User: The site on this target, a lipocalin-like domain-containing protein from the Bacteroidota/Chlorobiota group, poses a mixed problem. Tyrosines and tryptophans offer broad, greasy faces, but asparagines, threonines and acids sit among them. A binder has to cover the rings without stranding polar groups or crowding negative charge. Here are the sequences.
Target: MKVKISIFLISLILFTGCGDEEDSLSNDIDFFSNHAGSVWATSNNWWLRINNDSSDEYHNGKCVNFPAADGIYNGWDEGNRFNQTIIRNEANFVSWKLDYIEGTGNSGTLSYSVNATGNKLTYNNIYGEDYVYTKVNDTFPGTDCKN
Starting binder: QEELKKEFEELRAKLFAATKKFRKLARKMGDEDIPPIPDDPEFYDQMSDEEVEAYLIEDLGIKNEDALPELIRMHREIKDLYRQLKAVEKKIKA
How does the starting minibinder meet that surface?

Expert: Mostly through helix 1 and the loop after it. Binder R12, F16, R23 and R27 run along target Y100, N106, Y127, E129 and Y131, while the loop from P35 to D40 lies near target N44, W46 and D77. Nothing here was tested at the bench: the structures and the effects on binding are all a model's predictions.

User: Start with the loop. In the first trial, P36->M replaces a proline that touches target T42, W46 and Y131. What happens?

Expert: The substitution comes out ahead in the prediction, so M36 joins the parent. It keeps W46 and Y131, adds target Y123, and its backbone hydrogen-bonds to N44. Nearby, binder D39 gains hydrogen bonds to Y123 and N125. A likely reason is that methionine's longer, flexible, nonpolar side chain covers more of the aromatic surface than proline can.

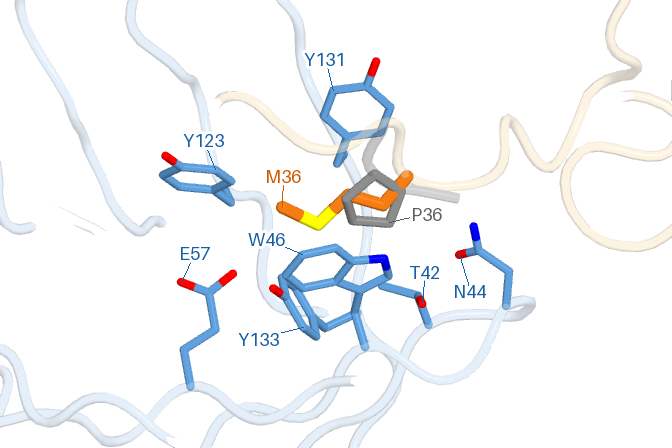
Close-up of P36->M near target W46, Y123 and Y131, with the old side chain in gray, the new one in orange and the target's residues in blue. Each close-up shows one of several predicted models, with close polar atoms joined by dashes; some don't hold up in repeat predictions, and the text doesn't count them.

User: Next, T19->Q + D39->E. T19 rests on target Y127; D39 hydrogen-bonds to Y123 and N125, and its backbone bonds to Y127. Do longer side chains change the picture?

Expert: Hardly: the pair is predicted to be level with the parent, which stays unchanged. Q19 adds a hydrogen bond to Y127. E39 keeps its side-chain bonds and gains contact with Y123, but loses the backbone bond to Y127. Gains and losses may roughly cancel, though the trial can't separate the two positions.

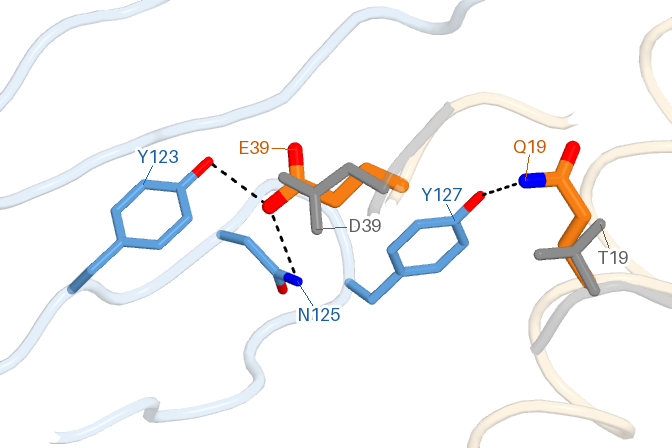
Close-up of D39->E and T19->Q, with target Y123, N125 and Y127.

User: Now helix 4, with Y82->F + L85->I + E89->H. Y82 and L85 both lie against target T104, and E89 sits near E102, acid facing acid. What does the model say?

Expert: This trial comes out behind, and the parent keeps all three original residues. F82 still meets T104, I85 only grazes it, and H89 has no lasting contact. Removing the acid near E102 does not rescue the set. The weaker hold on T104 may contribute, but no single substitution can be blamed.

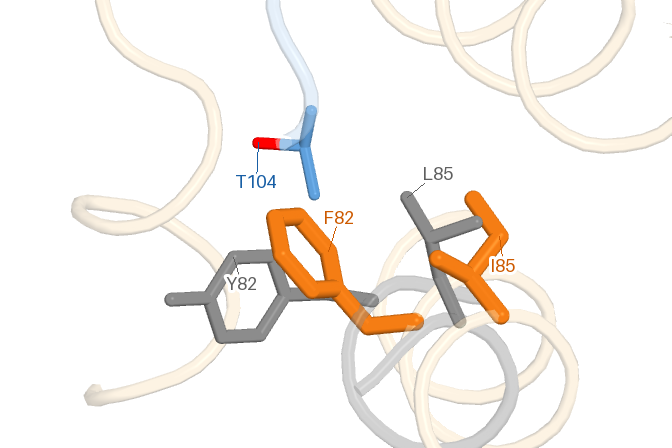
Close-up of Y82->F and L85->I beside target T104.

User: Back to the loop: P35->I + M36->F. P35 touches target N44, and M36 covers W46, Y123 and Y131 while its backbone bonds to N44. Can an aromatic ring do methionine's job?

Expert: Together, these substitutions are predicted to destabilize the complex, so P35 and M36 stay. F36 still covers all three aromatic residues, but the backbone bond to N44 is gone, and I35 touches N44 only lightly. Binder D39 also loses its bonds to Y123 and N125. Perhaps the stiffer, bulkier ring suits this loop less well than methionine, though P35->I clouds the reading.

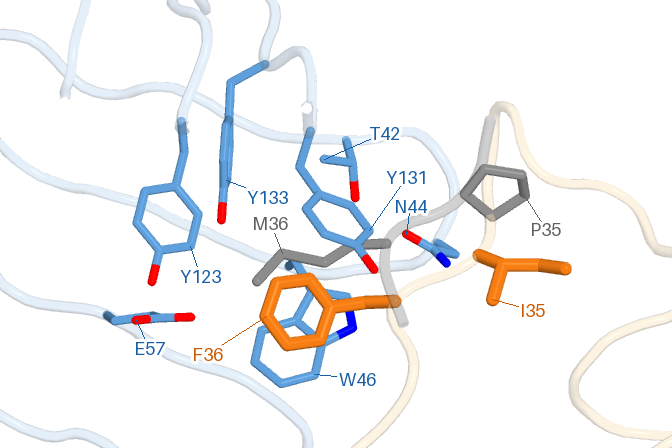
Close-up of M36->F and P35->I, with target N44, W46, Y123 and Y131.

User: What about R23->Y + Y82->H + E89->D? R23 lies along target Y127 and E129, with a salt bridge to E129 and a hydrogen bond to Y131. Y82 rests on T104, and E89 is close to E102.

Expert: The trial falls far behind the parent, and none of it is kept. Y23 holds on to Y127 alone, H82 merely brushes T104, and D89 makes no steady contact. Binder R27 picks up a salt bridge with E129 but gives up its bond to Y131. Losing the positive charge at 23, opposite an acid, is a plausible main cause, though three changes came together.

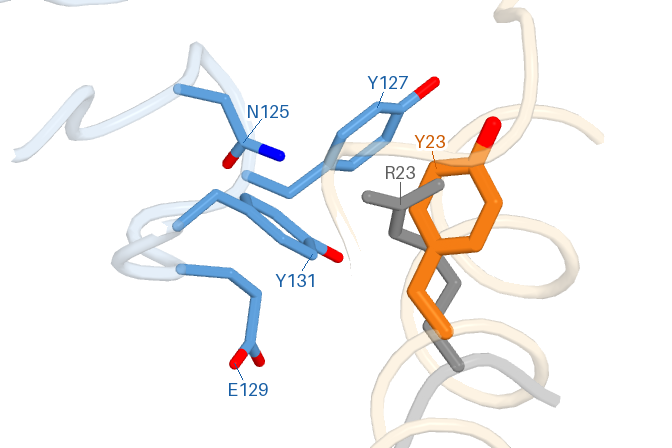
Close-up of R23->Y, with target Y127, E129 and Y131.

User: Then a single substitution in helix 3, Y55->V. The tyrosine makes only light contact with target N44, W46 and H59. Does it matter?

Expert: It does in the model: Y55->V comes out behind, and Y55 remains. V55 has no steady contact with the target. The M36 backbone bond to N44, the P38 contact with W46 and the D39 bond to Y123 also disappear, while D39 gains a bond to Y127. Valine is much smaller than tyrosine, so it may support the neighboring loop less well.

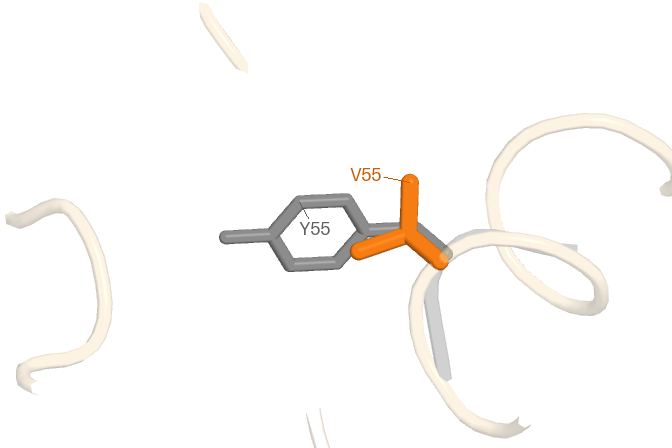
Close-up of Y55->V, the old binder laid onto the new pose, with no target residue close enough to be drawn.

User: Consider F8->A + I37->V + E89->D. F8 lightly touches target Y100 and G103, I37 lightly touches Y131, and E89 lies near E102. Are these edge contacts expendable?

Expert: Not as a set. The trial is predicted to destabilize the complex, and the parent is unchanged. A8 and V37 lose their light contacts, while D89 just reaches G103. P35 also loses N44, and D39 loses its bonds to Y123 and N125. Two of the three side chains lose nonpolar bulk, which may be part of the cost, but the shares are unknown.

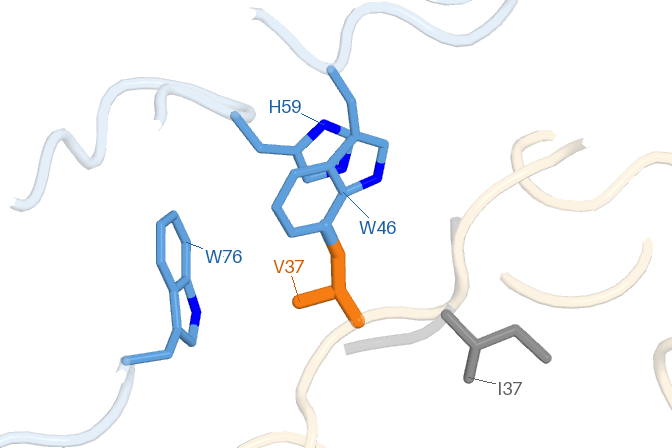
Close-up of I37->V, the old binder laid onto the new pose, with target W46, H59 and W76.

User: K90->A trims a helix 4 lysine that has no steady contact with the target. What follows?

Expert: No real change: the prediction is a tie, and K90 stays in the parent. A90 doesn't touch the target either, so a neutral result is what the contacts would suggest.

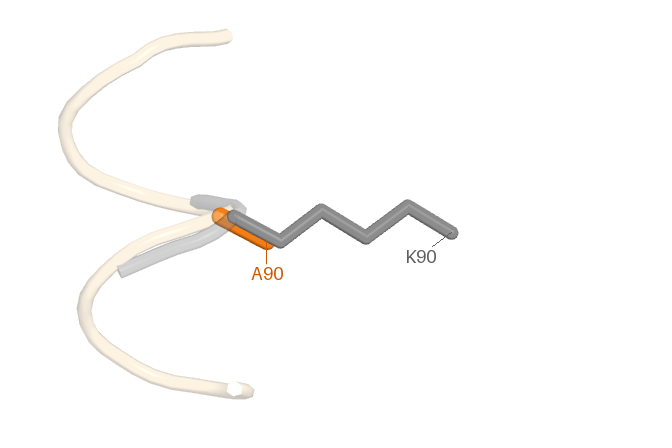
Close-up of K90->A, with no target residue close enough to be drawn.

User: V52->I enlarges another residue, this one in helix 3, that has no steady target contact. Does the extra bulk register?

Expert: Barely, if at all. The trial is about even with the parent, which keeps V52. I52 makes no contact of its own. Elsewhere, I37's backbone bonds to target Y131 and P41 meets T104, but these shifts bring no clear predicted gain.

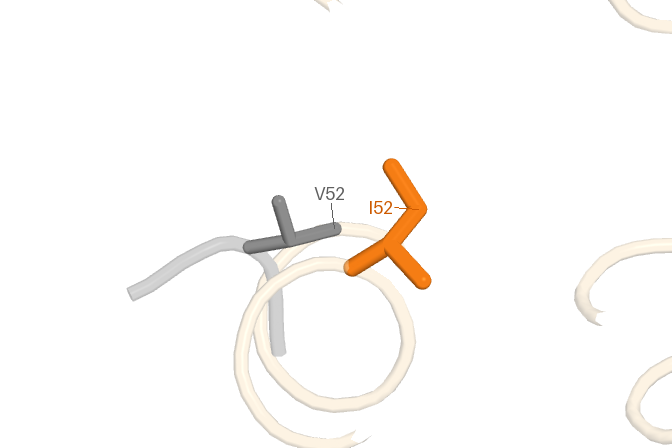
Close-up of V52->I, with no target residue close enough to be drawn.

User: D39->E returns with new partners: A13->E + D39->E + D59->E. A13 has no steady contact, D39 holds target Y123, N125 and Y127 as before, and D59 just touches N44. How does this combination do?

Expert: It is predicted to stabilize the complex, and all three substitutions enter the parent. E39 keeps the bonds to Y123 and N125 and the backbone bond to Y127, and now also lies against Y123 and Y127. E13 and E59 have no steady contact. Glutamate's extra length may help at 39, but its earlier trial was neutral, so the credit remains shared.

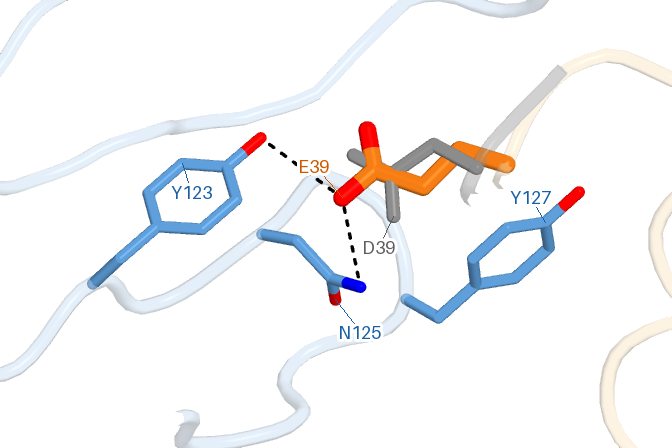
Close-up of D39->E, with target Y123, N125 and Y127.

User: On helix 1, R12->Y + F16->W. R12 lies on target Y100 and hydrogen-bonds to N106 and to the backbone of G105. F16 nestles against N106, I126 and Y127. Do larger aromatics fit?

Expert: Not according to the model, which puts this trial far behind; R12 and F16 stay. Y12 keeps Y100 and the G105 bond but loses N106. W16 reaches G105 yet gives up I126. Binder R23 also loses its bond to Y131. Tryptophan may simply be too large to settle where phenylalanine does, though the arginine's loss is mixed in.

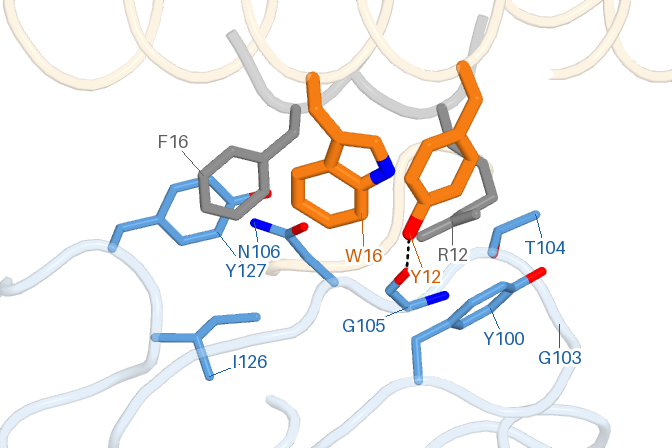
Close-up of R12->Y and F16->W, with target Y100, G105, N106, I126 and Y127.

User: And F16->I + R23->H? That swaps the same phenylalanine, along with the arginine that pairs with target E129 and bonds to Y131.

Expert: The result is another large predicted loss, and neither substitution is carried forward. I16 touches only N106. H23 still meets Y127 and E129 and hydrogen-bonds to E129, but the salt bridge and the Y131 bond are missing. Isoleucine lacks an aromatic ring and histidine is usually a weaker positive charge than arginine; either could hurt, and the trial doesn't separate them.

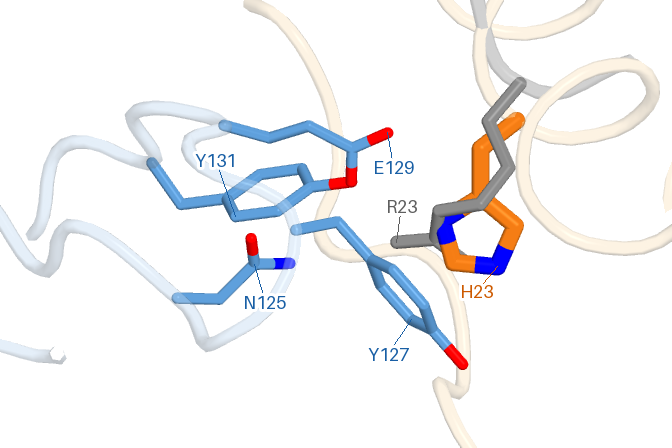
Close-up of R23->H, with target N125, Y127, E129 and Y131.

User: I34->A + I72->V trims two nonpolar residues. I34, in the loop, has slight contact with target Y131; I72, in helix 4, has none. What does trimming do?

Expert: The pair comes out ahead, and both substitutions pass into the parent. A34 still touches Y131 slightly, and V72 makes no contact. The interface contacts don't explain the gain, and it can't be assigned to either position.

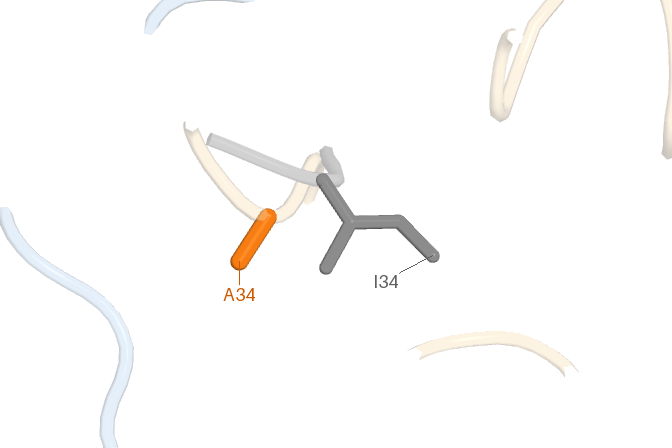
Close-up of I34->A, with no target residue close enough to be drawn.

User: F8->L now tests position 8 alone. Is leucine enough beside target Y100 and G103?

Expert: It comes out behind in the prediction, so F8 is retained. L8 loses the light contact with both residues, and binder L85 no longer rests on T104. Leucine is nonpolar but not aromatic, which may make it a poorer neighbor for Y100.

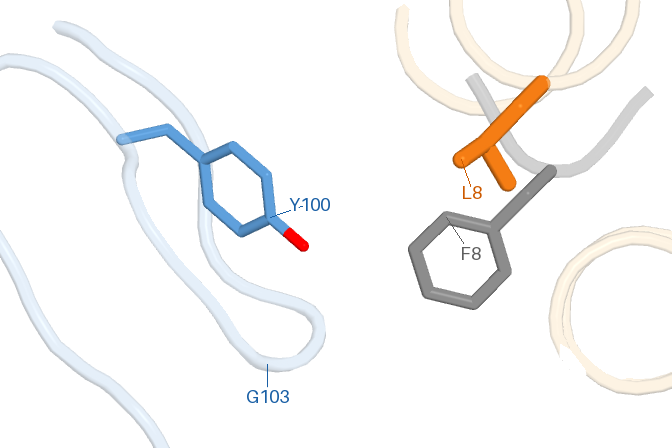
Close-up of F8->L, with target Y100 and G103.

User: Next comes F16->Y + E39->D. F16 touches target N106, I126 and Y127; E39 bonds to Y123 and N125, with its backbone bonded to Y127. Is a hydroxyl at 16 welcome, and is the shorter acid enough?

Expert: The pair is predicted to destabilize the complex, and the parent keeps F16 and E39. Y16 gains a hydrogen bond to the backbone of I126 but no longer rests against that residue. D39 keeps its side-chain bonds, loses the backbone bond to Y127 and sits close to the like-charged E129. The shorter acid's lost contacts may matter, but the two effects are entangled.

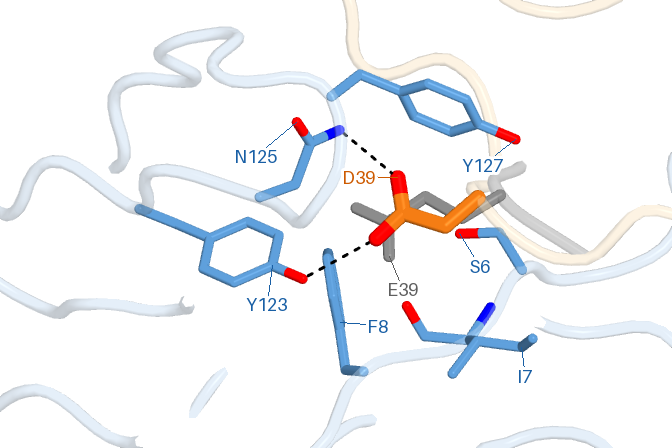
Close-up of E39->D, with target Y123, N125 and Y127.

User: E42->P removes a helix 2 acid that lies against target D77, another acid, but also hydrogen-bonds to T104. Which side of that bargain wins?

Expert: The hydrogen bond, it seems: the trial comes out behind, and E42 stays. P42 has no steady contact. R23 also loses its bond to Y131, M36 its backbone bond to N44, and P38 its contact with W46. Proline's side chain cannot replace glutamate's hydrogen bond, which probably outweighs any relief from like charge.

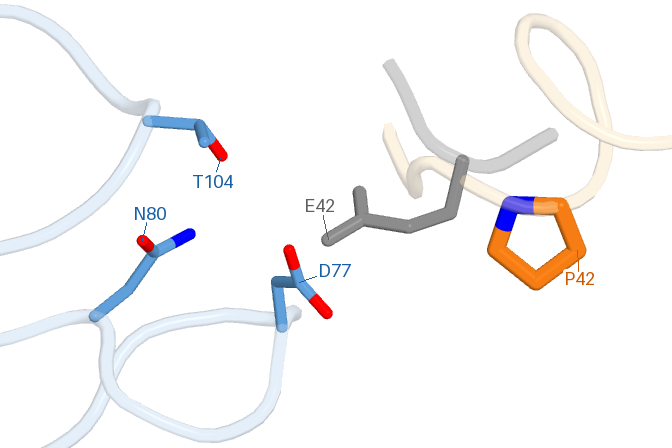
Close-up of E42->P, with target D77, N80 and T104.

User: I37->L keeps the size and greasiness of a residue that only skims target Y131. Does the shape matter?

Expert: The model favors the isoleucine: L37 is predicted to weaken binding and is not adopted. Its own light touch on Y131 is unchanged, but D40 loses W76 and E42 loses its contact with D77. Contacts at position 37 itself don't explain the drop.

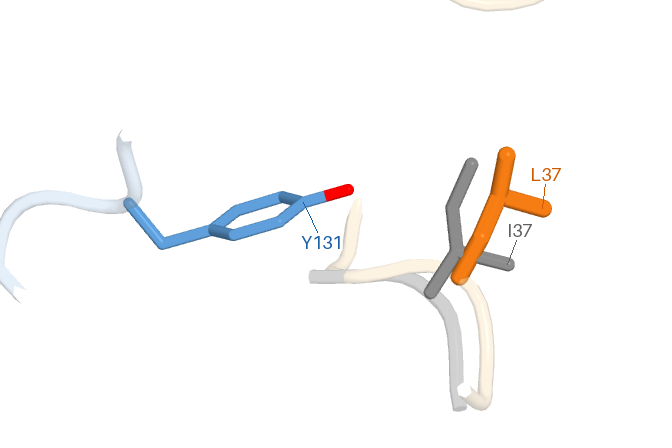
Close-up of I37->L beside target Y131.

User: Finally for this loop, A34->G + P35->A. A34 lightly touches target Y131, and P35 rests on N44. What do smaller residues do?

Expert: They come out behind, so A34 and P35 stay. G34 and A35 make only faint contacts, including with N44 and Y131. M36 gains Y133, but D40 loses its hydrogen bond to N80. Glycine and alanine are less rigid than proline and may leave the loop looser, though the two changes aren't separated.

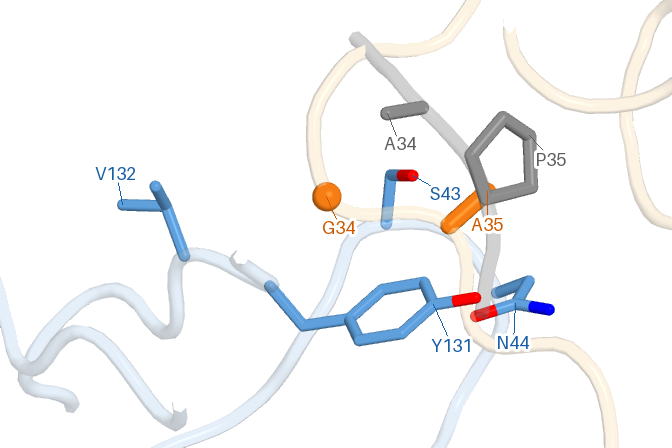
Close-up of P35->A and A34->G, with target S43, N44, Y131 and V132.

User: So which design stands at the end?

Expert: The one carrying P36->M, A13->E, D39->E, D59->E, I34->A and I72->V. It is predicted to be far ahead of the start, with a confidently modelled interface; whether it binds in reality is unknown.
Final binder: QEELKKEFEELREKLFAATKKFRKLARKMGDEDAPMIPEDPEFYDQMSDEEVEAYLIEELGIKNEDALPELVRMHREIKDLYRQLKAVEKKIKA

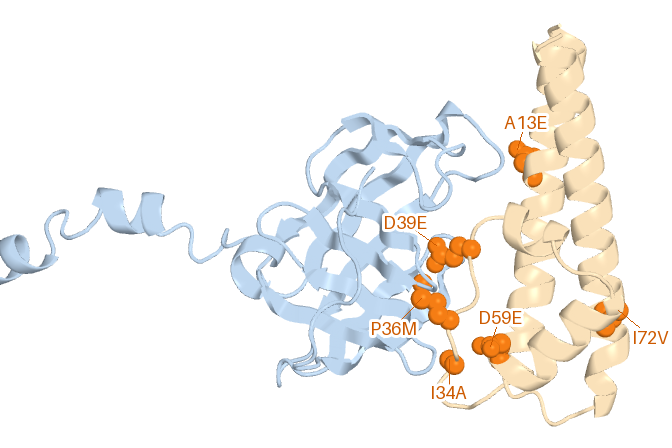
The whole final complex, with the target in pale blue, the binder in pale orange and the side chains that differ from the start as orange spheres.

User: What does this target want from a binder?

Expert: The predictions favor a long positive side chain at 23, facing target E129 and Y131; both replacements fell far behind, though always in company. At 16 they favor phenylalanine beside N106, I126 and Y127: tryptophan, isoleucine and tyrosine all came out behind, again in combinations. R12 and R27 add polar contacts on the same helix, but R12 was changed only alongside F16, and R27 never.

In the loop, 36 wants a flexible nonpolar side chain over W46, Y123 and Y131. Methionine beat proline on its own, while phenylalanine lost only in a pair. Position 39 wants an acid that reaches Y123 and N125, with glutamate leaning ahead of aspartate. E42 earns its place through T104, despite nearby D77. Keep P35, I37, Y55 and F8 as well: light contacts can still matter in the model.

Avoid giving up the charge at 23, changing the ring at 16, or judging a residue only by what it touches. K90 and V52 look tolerant, yet I34->A + I72->V helped without new contacts.